The target was a beta/gamma crystallin 'Greek key' domain-containing protein from Chytridiomycetes.

Target sequence: MKIPAIAAVIGLLATPSLAFQLDVYTQDNYAGQHKSLTNTGSLSGQYHSYKWQGTRSGHCVQFCNSNRDLGYRCDDYSNNAIWFTKAIVYKYPNKPGC

Starting nanobody, numbered sequentially along the chain: QVQLVESGGGSVQPGESLRLSCQASGRISDLDSMAWYRQAPGKQRELVARIFRGGYTYYGDSAWGRFTISRDNTRNTVYLQMTSLNVEDTAVYYCNGEIQKVIGPGDAENYWGRGTQVTVSS

Backbone model:
């Protein structure tokens, strides 16, 4: 009985890059109108809740109320927020201003 | 409040290795990230490496490929393994811990150690 050797073929199993996603909502408790961002960039509007999924992605989200810096998150975090008018997804360590 | 104490610095020759340690007084799992910075004489302090609570690691250009940041939550310690050291790595190395703030005004809280000297000379 001949059993062919396996494992000599390099599988093209790419190590998955950890994806990231920002979801923003115009009302508390993830309600109202909804926008998402899965690339670097920004979302502008009037938002009151968010979900950030970015753990191990090398990306973070910065929150702004007009020109006021409301802080940032790099690991997963979701909450009702005070008003924010912009959220900016960026690659660490290049934290943007508002 | 968190206190950070660095150790493991010293004098070495080019090409050698050192491991720096940073012991925290509180649980390091309560910090959103921990980092190593360094400052050489006459230069601005620079980020060497950062490890986030979720496990992402970042390395500055000076450290990439040669240094490894890691943490041990049970020993409440973060490490910097440095290899292939050269004279440009001579600096005081500082441990940093960060608690990030979002929602409302306020900067992140940052905690700093007193630093440990690394000297690379032939």
């Amino acid at each position: 009985m001949k059993i062919p050797a396996i494992a000599a073929v390099i599988g093209l199993l790419a190590t998955p890059s950890l994806a990231f996603q920002l979801d923003v909502y115009t009302q508390d408790n993830y309600a109202g109108q909804h926008k998402s961002l899965t690339n670097t960039g920004s979302l502008s509007g009037q938002y009151h809740s968010y979900k950030w999924q970015g753990t191990r992605s090398g990306h973070c989200v910065q929150f702004c109320n007009s020109n006021r810096d409301l802080g940032y998150r790099c690991d997963d975090y979701s909450n009702n927020a005070i008003w924010f008018t912009k959220a900016i997804v960026y690659k660490y360590p290049n934290k943007p201003g508002c | 409040q968190v206190q950070l104490v660095e150790s493991g610095g010293g004098s070495v020759q080019p090409g050698e290795s050192l491991r720096l340690s940073c012991q925290a007084s509180g649980r390091i799992s309560d910090l959103d990230s921990m980092a190593w910075y360094r400052q050489a004489p006459g230069k601005q302090r620079e980020l060497v490496a950062r490890i986030f609570r979720g496990g992402y690691t970042y390395y500055g250009d000076s450290a990439w490929g040669r240094f490894t940041i890691s943490r041990d939550n049970t020993r409440n310690t973060v490490y910097l393994q440095m290899t292939s050291l050269n004279v440009e790595d001579t600096a005081v190395y500082y441990c940093n811990g960060e608690i990030q703030k979002v929602i409302g005004p306020g900067d992140a809280e940052n905690y700093w150690g007193r630093g440990t000297q690394v000297t690379v000379s032939s």

All structures here were computed, and the binding outcomes are predictions drawn from them, not measurements.

The first step applied Y56S+V102Q to the starting nanobody, which served as the reference. Tyr56 in CDR2 had rested against the target's Arg56 and Gly58, while Val102 in CDR3 only grazed the target's Arg73. Predicted binding was weaker, and the pair was dropped. The variant could not be placed reliably on the target, and neither substitution could be blamed individually.

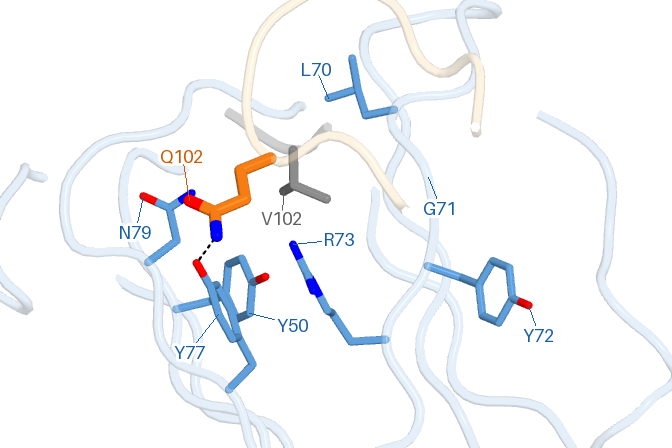
V102Q near target Tyr72, Arg73 and Asn79, with the old side chain gray, the new one orange and target residues blue. These views use one predicted model apiece and draw its polar contacts as dashes; the discussion ignores those that don't recur across predictions.

P105L changed a CDR3 proline that had no consistent contact with the target. Predicted affinity rose, and this design became the reference. Leu105 brushed the target's Ile82. A longer nonpolar side chain may have found a little hydrophobic surface there, though removing proline's backbone constraint could also have helped.

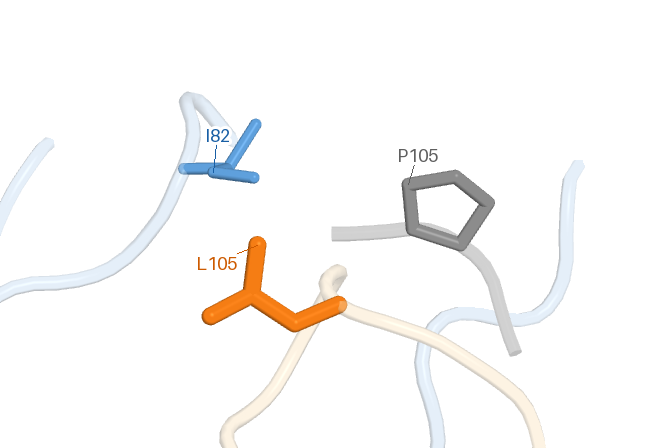
P105L beside target Ile82, with the old binder overlaid on the new pose.

Q100W replaced a CDR3 glutamine that hydrogen-bonded to the target's Tyr72 and Arg73 and lay against Tyr72. The variant ranked far lower, with no dependable binding arrangement. Tryptophan probably could not reproduce the bonds of glutamine's slim amide, and its bulk may have crowded the site.

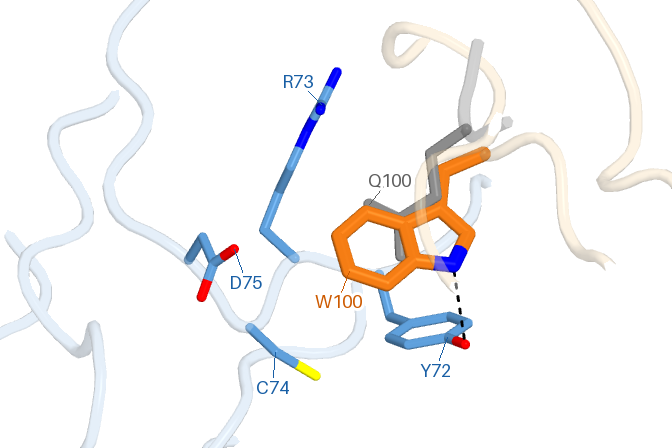
Q100W with target Tyr72, Arg73, Cys74 and Asp75.

In G55Y+L105N, the old residues were both lightly engaged: Gly55 in CDR2 with the target's Arg56, and Leu105 with the target's Ile82. This combination was expected to be a weaker binder. Tyr55 still only skimmed Arg56, Asn105 had no lasting contact, and framework Leu47 lost its packing against the target's Tyr92. A polar amide plausibly suited Ile82 less well than leucine, but the tyrosine may have shared the cost.

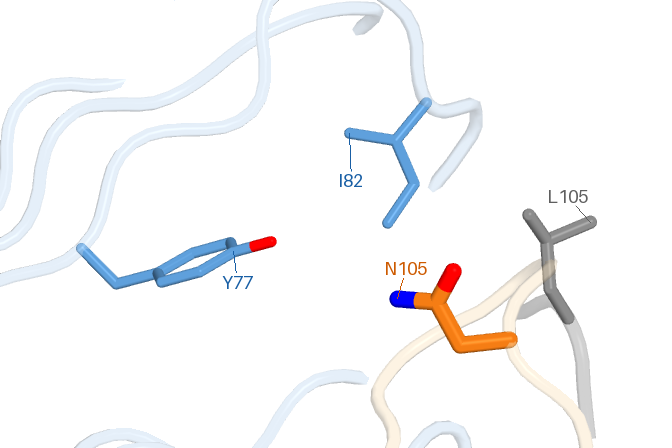
L105N with target Tyr77 and Ile82.

Y56S was then made alone, removing the ring that lay against the target's Arg56 and Gly58. Predicted affinity fell sharply. Ser56 hydrogen-bonded to the target's Arg56 backbone and to its Asp75, while the binder's Gly54 lost its backbone bond to Arg56. The new bonds apparently did not make up for what was disturbed, a reminder that polar groups must give up water to pair with each other.

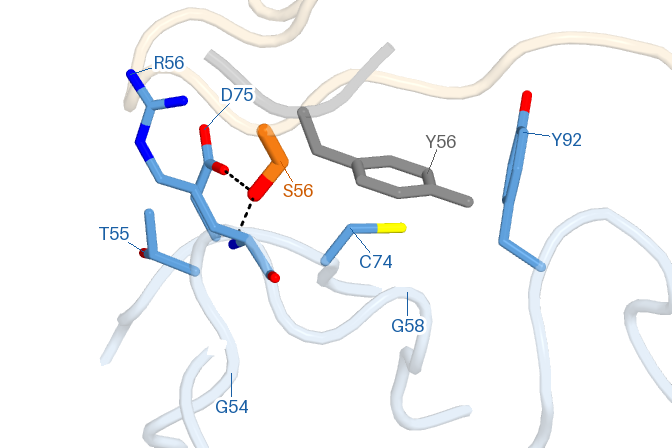
Y56S with target Arg56, Gly58 and Asp75.

G54E put a side chain on a CDR2 glycine whose backbone hydrogen-bonded to the target's Arg56 and Asp75. Predicted binding was much weaker, and the modelled placement was uncertain. Glutamate may have been repelled by Asp75, or the loop may have needed a backbone shape that only glycine adopts easily.

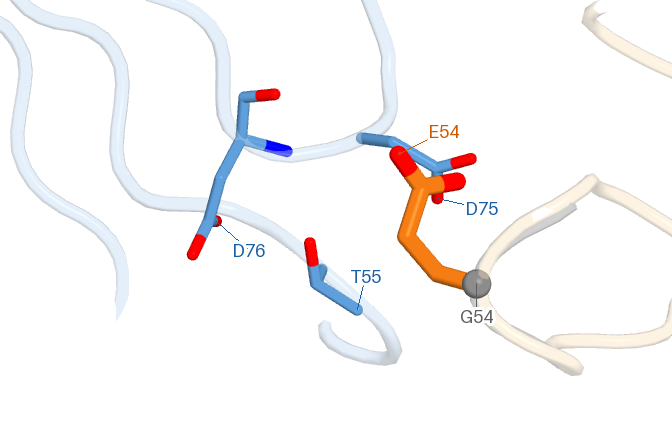
G54E near target Thr55, Asp75 and Asp76, with the variant overlaid on the earlier design's pose.

Y56L offered an aliphatic replacement for the tyrosine touching the target's Arg56 and Gly58. It ranked far below the reference. Leu56 contacted the same residues, but the binder lost Leu47's packing against target Tyr92 and Gly54's bond to target Arg56. The damage may therefore have come from a shift in the surrounding interface.

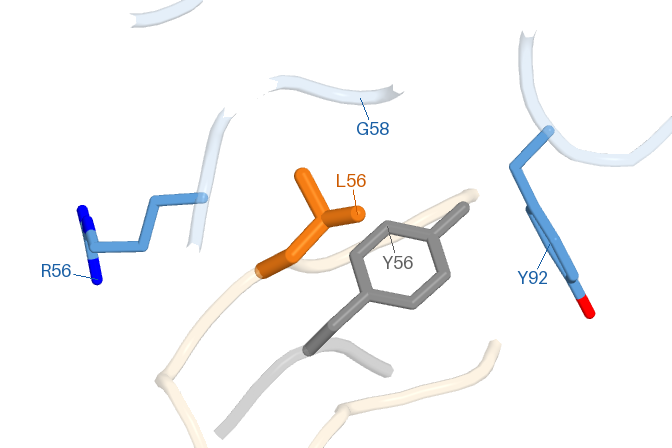
Y56L with target Arg56, Gly58 and Tyr92.

V102P altered a CDR3 valine at the fringe of the target's Arg73 and Asn79. Predicted binding was stronger, and Pro102 joined Leu105 in the new reference. The proline made only faint contact with Arg73, so contacts did not explain the gain. Its ring restricts the backbone and may have held CDR3 in a useful shape.

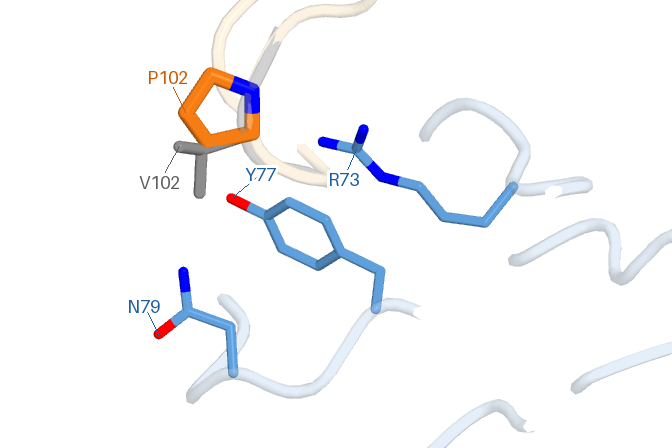
V102P with target Arg73, Tyr77 and Asn79.

The next step, Y56V+P102A, changed both the tyrosine lying on the target's Arg56 and Gly58 and the proline grazing its Arg73. The result was expected to be a much weaker binder and had no well-defined pose. A disturbed CDR2, a looser CDR3 or both could have been responsible.

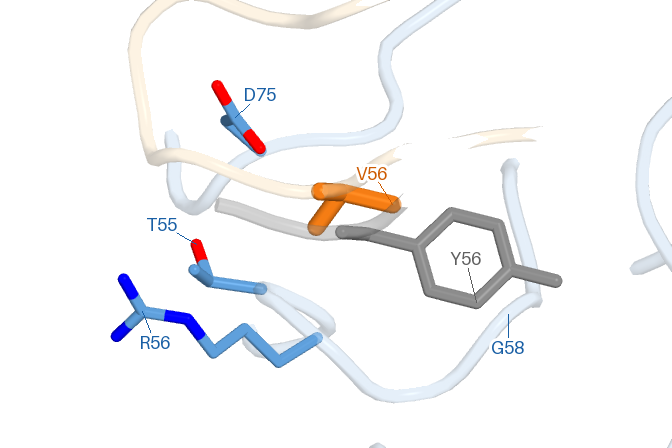
Y56V with target Thr55, Arg56, Gly58 and Asp75.

G104A added a methyl group to a CDR3 glycine that formed a backbone-to-backbone hydrogen bond with the target's Leu70. Predicted affinity dropped steeply. Ala104 made no stable contact, and neighboring Ile103 came away from the target's Gly71 and Tyr72, although the binder's Glu98 gained packing against Tyr72. Glycine probably allowed the loop to lie close along this target strand.

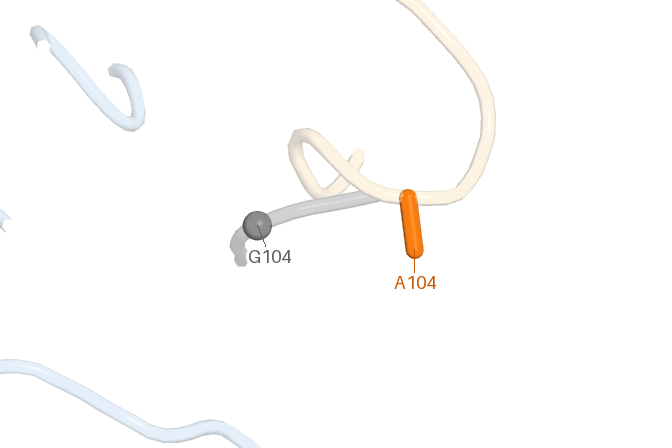
G104A, with the old binder overlaid on the new pose and no target residue near enough to draw.

F52Y added a hydroxyl to the CDR2 phenylalanine that sat against the target's Cys74 and Tyr92. The design ranked far lower, and no trustworthy arrangement emerged. Such a cost for a small addition suggested a snug, nonpolar site with no room or partner for a hydroxyl.

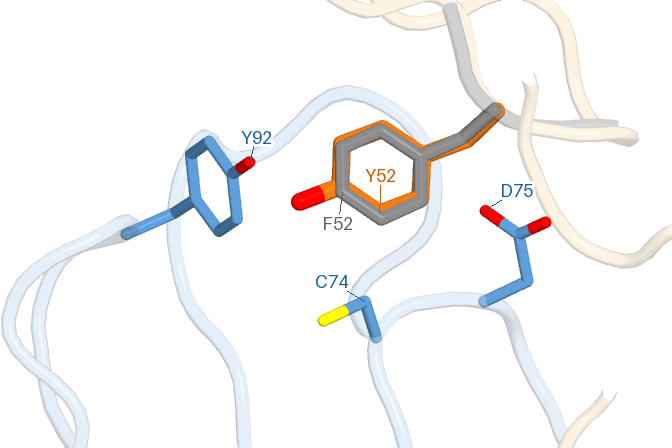
F52Y with target Cys74, Asp75 and Tyr92.

Y58V shortened a CDR2 side chain that had lain across the target's Tyr92 and Pro93. Predicted binding was far weaker, with the nanobody's position left in doubt. Aromatic rings pair well with both tyrosine and proline, and valine probably lacked the reach and flat face to substitute.

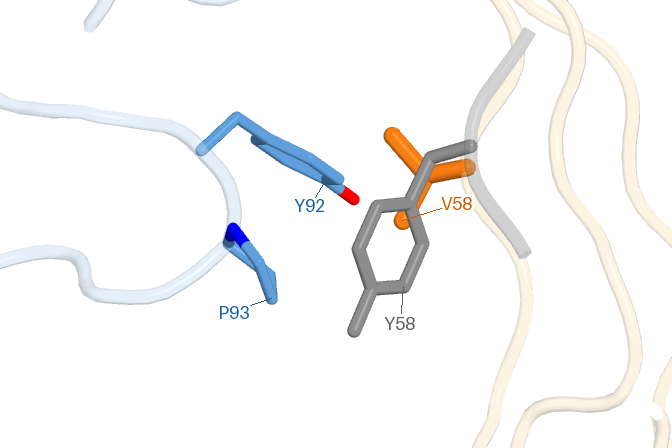
Y58V with target Tyr92 and Pro93.

F52W enlarged the ring in contact with the target's Cys74 and Tyr92. Predicted affinity fell a long way. Trp52 kept those contacts and also reached the target's Tyr72, while the binder's Gln100 gained a hydrogen bond to target Arg73. The contacts alone did not account for the loss; as with tyrosine, a ring larger than phenylalanine's may have fitted poorly.

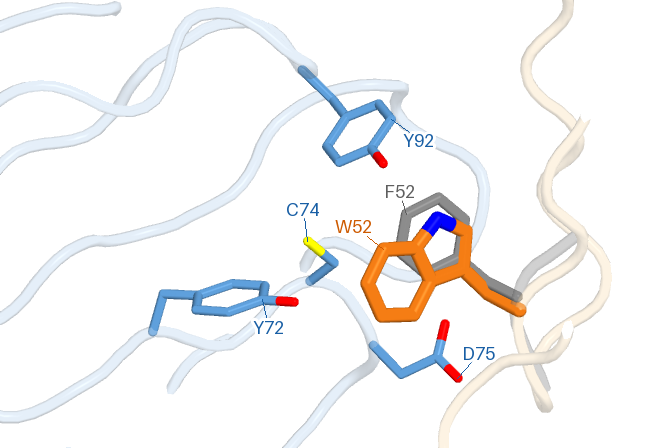
F52W with target Tyr72, Cys74 and Tyr92.

I103F changed a CDR3 isoleucine nestled among the target's Tyr50, Phe63, Leu70, Gly71, Tyr72 and Ala81. The variant was expected to be a far weaker binder. Phe103 kept Tyr50, Phe63 and Leu70, reached the target's Phe84 and bonded to the Leu70 backbone, but left the others. The binder's Asp32 gained a salt bridge to target Arg73, and Pro102 pressed closer to that arginine. However, the binder lost the backbone bonds of Lys101 to Arg73 and Gly104 to Leu70, along with Leu47's contact with target Tyr92. The larger ring seemed to have pushed the loop out of register.

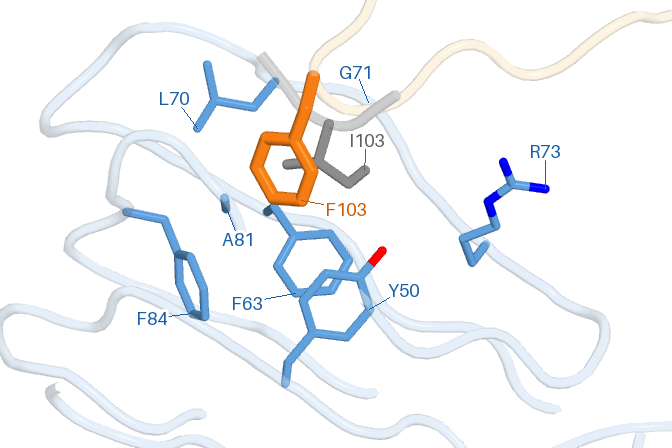
I103F with target Tyr50, Phe63, Leu70 and Phe84.

Y58R+P102S replaced the tyrosine on the target's Tyr92 and Pro93 and the proline beside its Arg73. The pair ranked much lower. The nanobody adopted a different pose, with Arg58 forming a salt bridge to the target's Asp28 and Ser102 just reaching its Leu70. That bridge probably reflected the loss of the original fit, which either substitution could have caused.

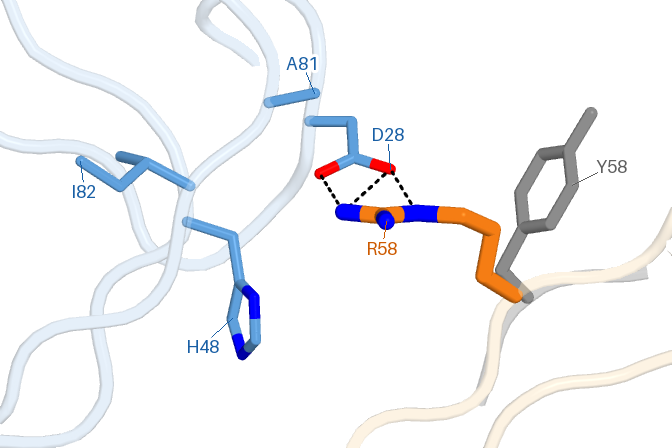
Y58R with target Asp28, His48, Ala81 and Ile82, with the old binder overlaid on the new pose.

F52M+G55H altered the phenylalanine against the target's Cys74 and Tyr92, and a glycine whose backbone now bonded to the target's Arg56. Predicted binding was weaker. Met52 retained both contacts, but His55 only brushed Arg56, and the binder's Leu47 lost touch with Tyr92. Flexible methionine may have filled the site passably, though its effect could not be separated from histidine's.

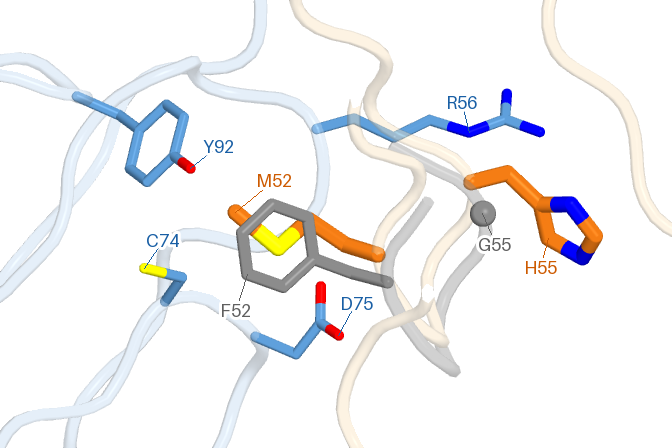
F52M+G55H with target Arg56, Cys74 and Tyr92.

F52W+Y58I changed the aromatic residues that shared the target's Tyr92, with Phe52 also touching target Cys74 and Tyr58 touching target Pro93. Predicted affinity fell greatly, and the complex could not be modelled with confidence. Tryptophan had already been costly alone, and isoleucine gave no sign of compensating.

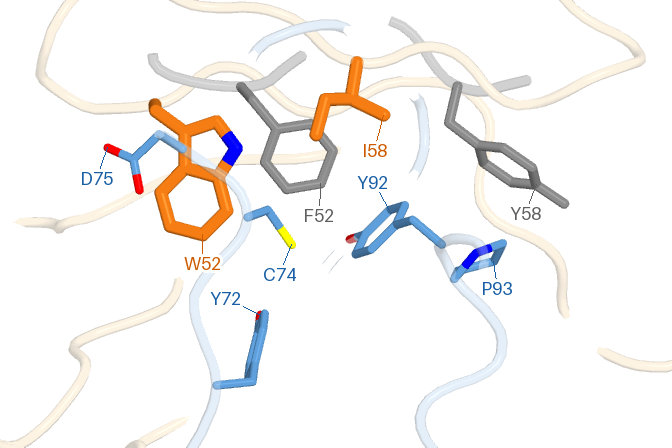
F52W+Y58I with target Tyr72, Cys74, Tyr92 and Pro93.

F52L+I103S replaced the ring on the target's Cys74 and Tyr92 and the isoleucine in the pocket around its Tyr50, Phe63 and Leu70. This design ranked far lower and lacked a reliable pose. Small, polar serine likely left the hydrophobic pocket unfilled, but leucine's share of the loss was unknown.

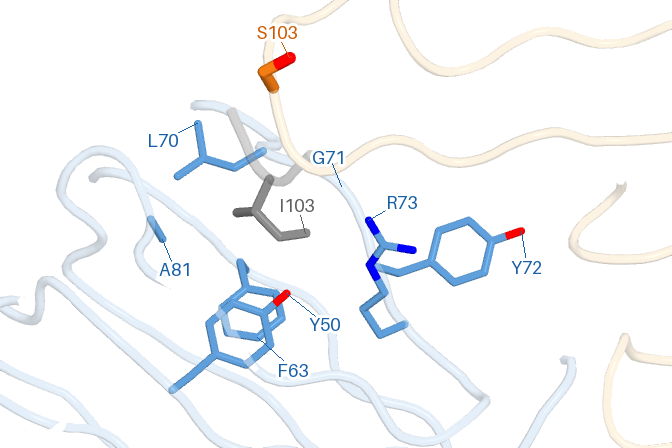
I103S with target Tyr50, Phe63, Leu70 and Tyr72, with the variant overlaid on the earlier design's pose.

R50T+Y56G shortened two CDR2 residues. Arg50 had hydrogen-bonded to and leaned on the target's Tyr92, and Tyr56 had covered the target's Arg56 and Gly58. Predicted binding was stronger, and the pair entered the reference. Thr50 preserved both interactions with Tyr92, Gly56 only skimmed Arg56, and the binder's Leu47 gained contact with target Pro93. Compact threonine may have let the surfaces settle closer, or glycine may have relaxed the loop where serine and leucine could not. Neither was tested alone, so the gain belonged to the pair.

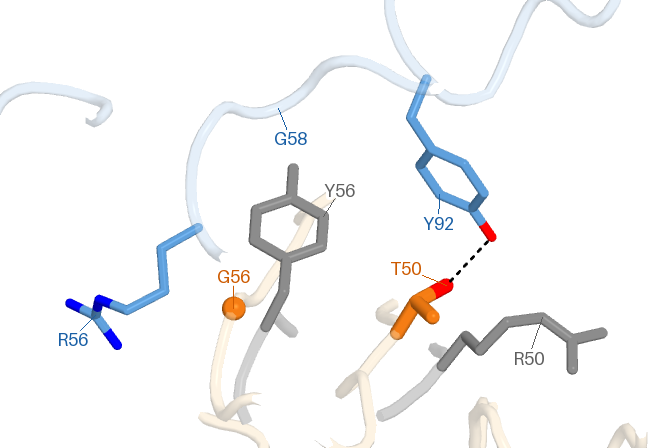
R50T+Y56G with target Arg56, Gly58 and Tyr92.

That design was the best overall, carrying R50T+Y56G+V102P+P105L. It ranked far higher than the starting nanobody, and its predicted interface was well defined.

Final sequence: QVQLVESGGGSVQPGESLRLSCQASGRISDLDSMAWYRQAPGKQRELVATIFRGGGTYYGDSAWGRFTISRDNTRNTVYLQMTSLNVEDTAVYYCNGEIQKPIGLGDAENYWGRGTQVTVSS

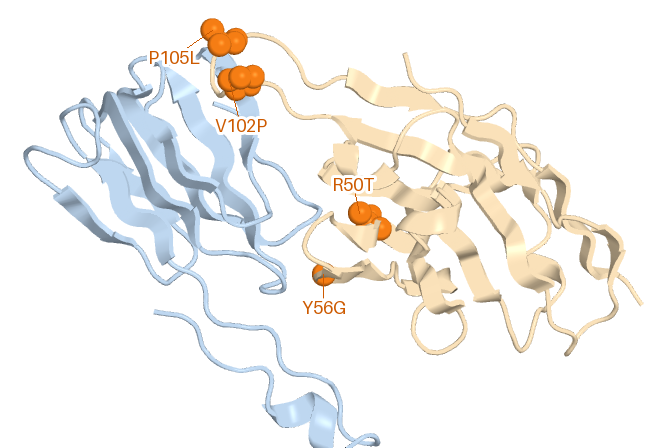
The whole final complex, with the target pale blue, the binder pale orange and side chains that differ from the start as orange spheres.

The predictions favored a binder that held two neighboring parts of this target. On the strand from target Leu70 to Arg73, they favored a branched, nonpolar Ile103 reaching toward target Tyr50 and Phe63, with backbone bonds from Lys101 and Gly104 on either side. The binder's polar Gln100 and Glu98 hydrogen-bonded to target Tyr72. Rigid proline was preferred at binder position 102, and nonpolar leucine at 105, beside target Ile82.

Around the target's Cys74, Tyr92 and Pro93, the predictions favored the rings of binder Phe52 and Tyr58, supported by Leu47 and a hydrogen-bonding residue at 50. The backbones of binder Arg53 and Gly54 held target Asp75. Tyr56 was dispensable when glycine came with Thr50, although serine or leucine alone was costly.

The substitutions to avoid were those that added side chains to binder Gly54 or Gly104, put larger rings at 52, 100 or 103, or removed the ring at 58. Gly55 was also best kept, though it was only changed in combinations. Extra hydrogen bonds and salt bridges did not raise predicted affinity when the existing fit was disturbed.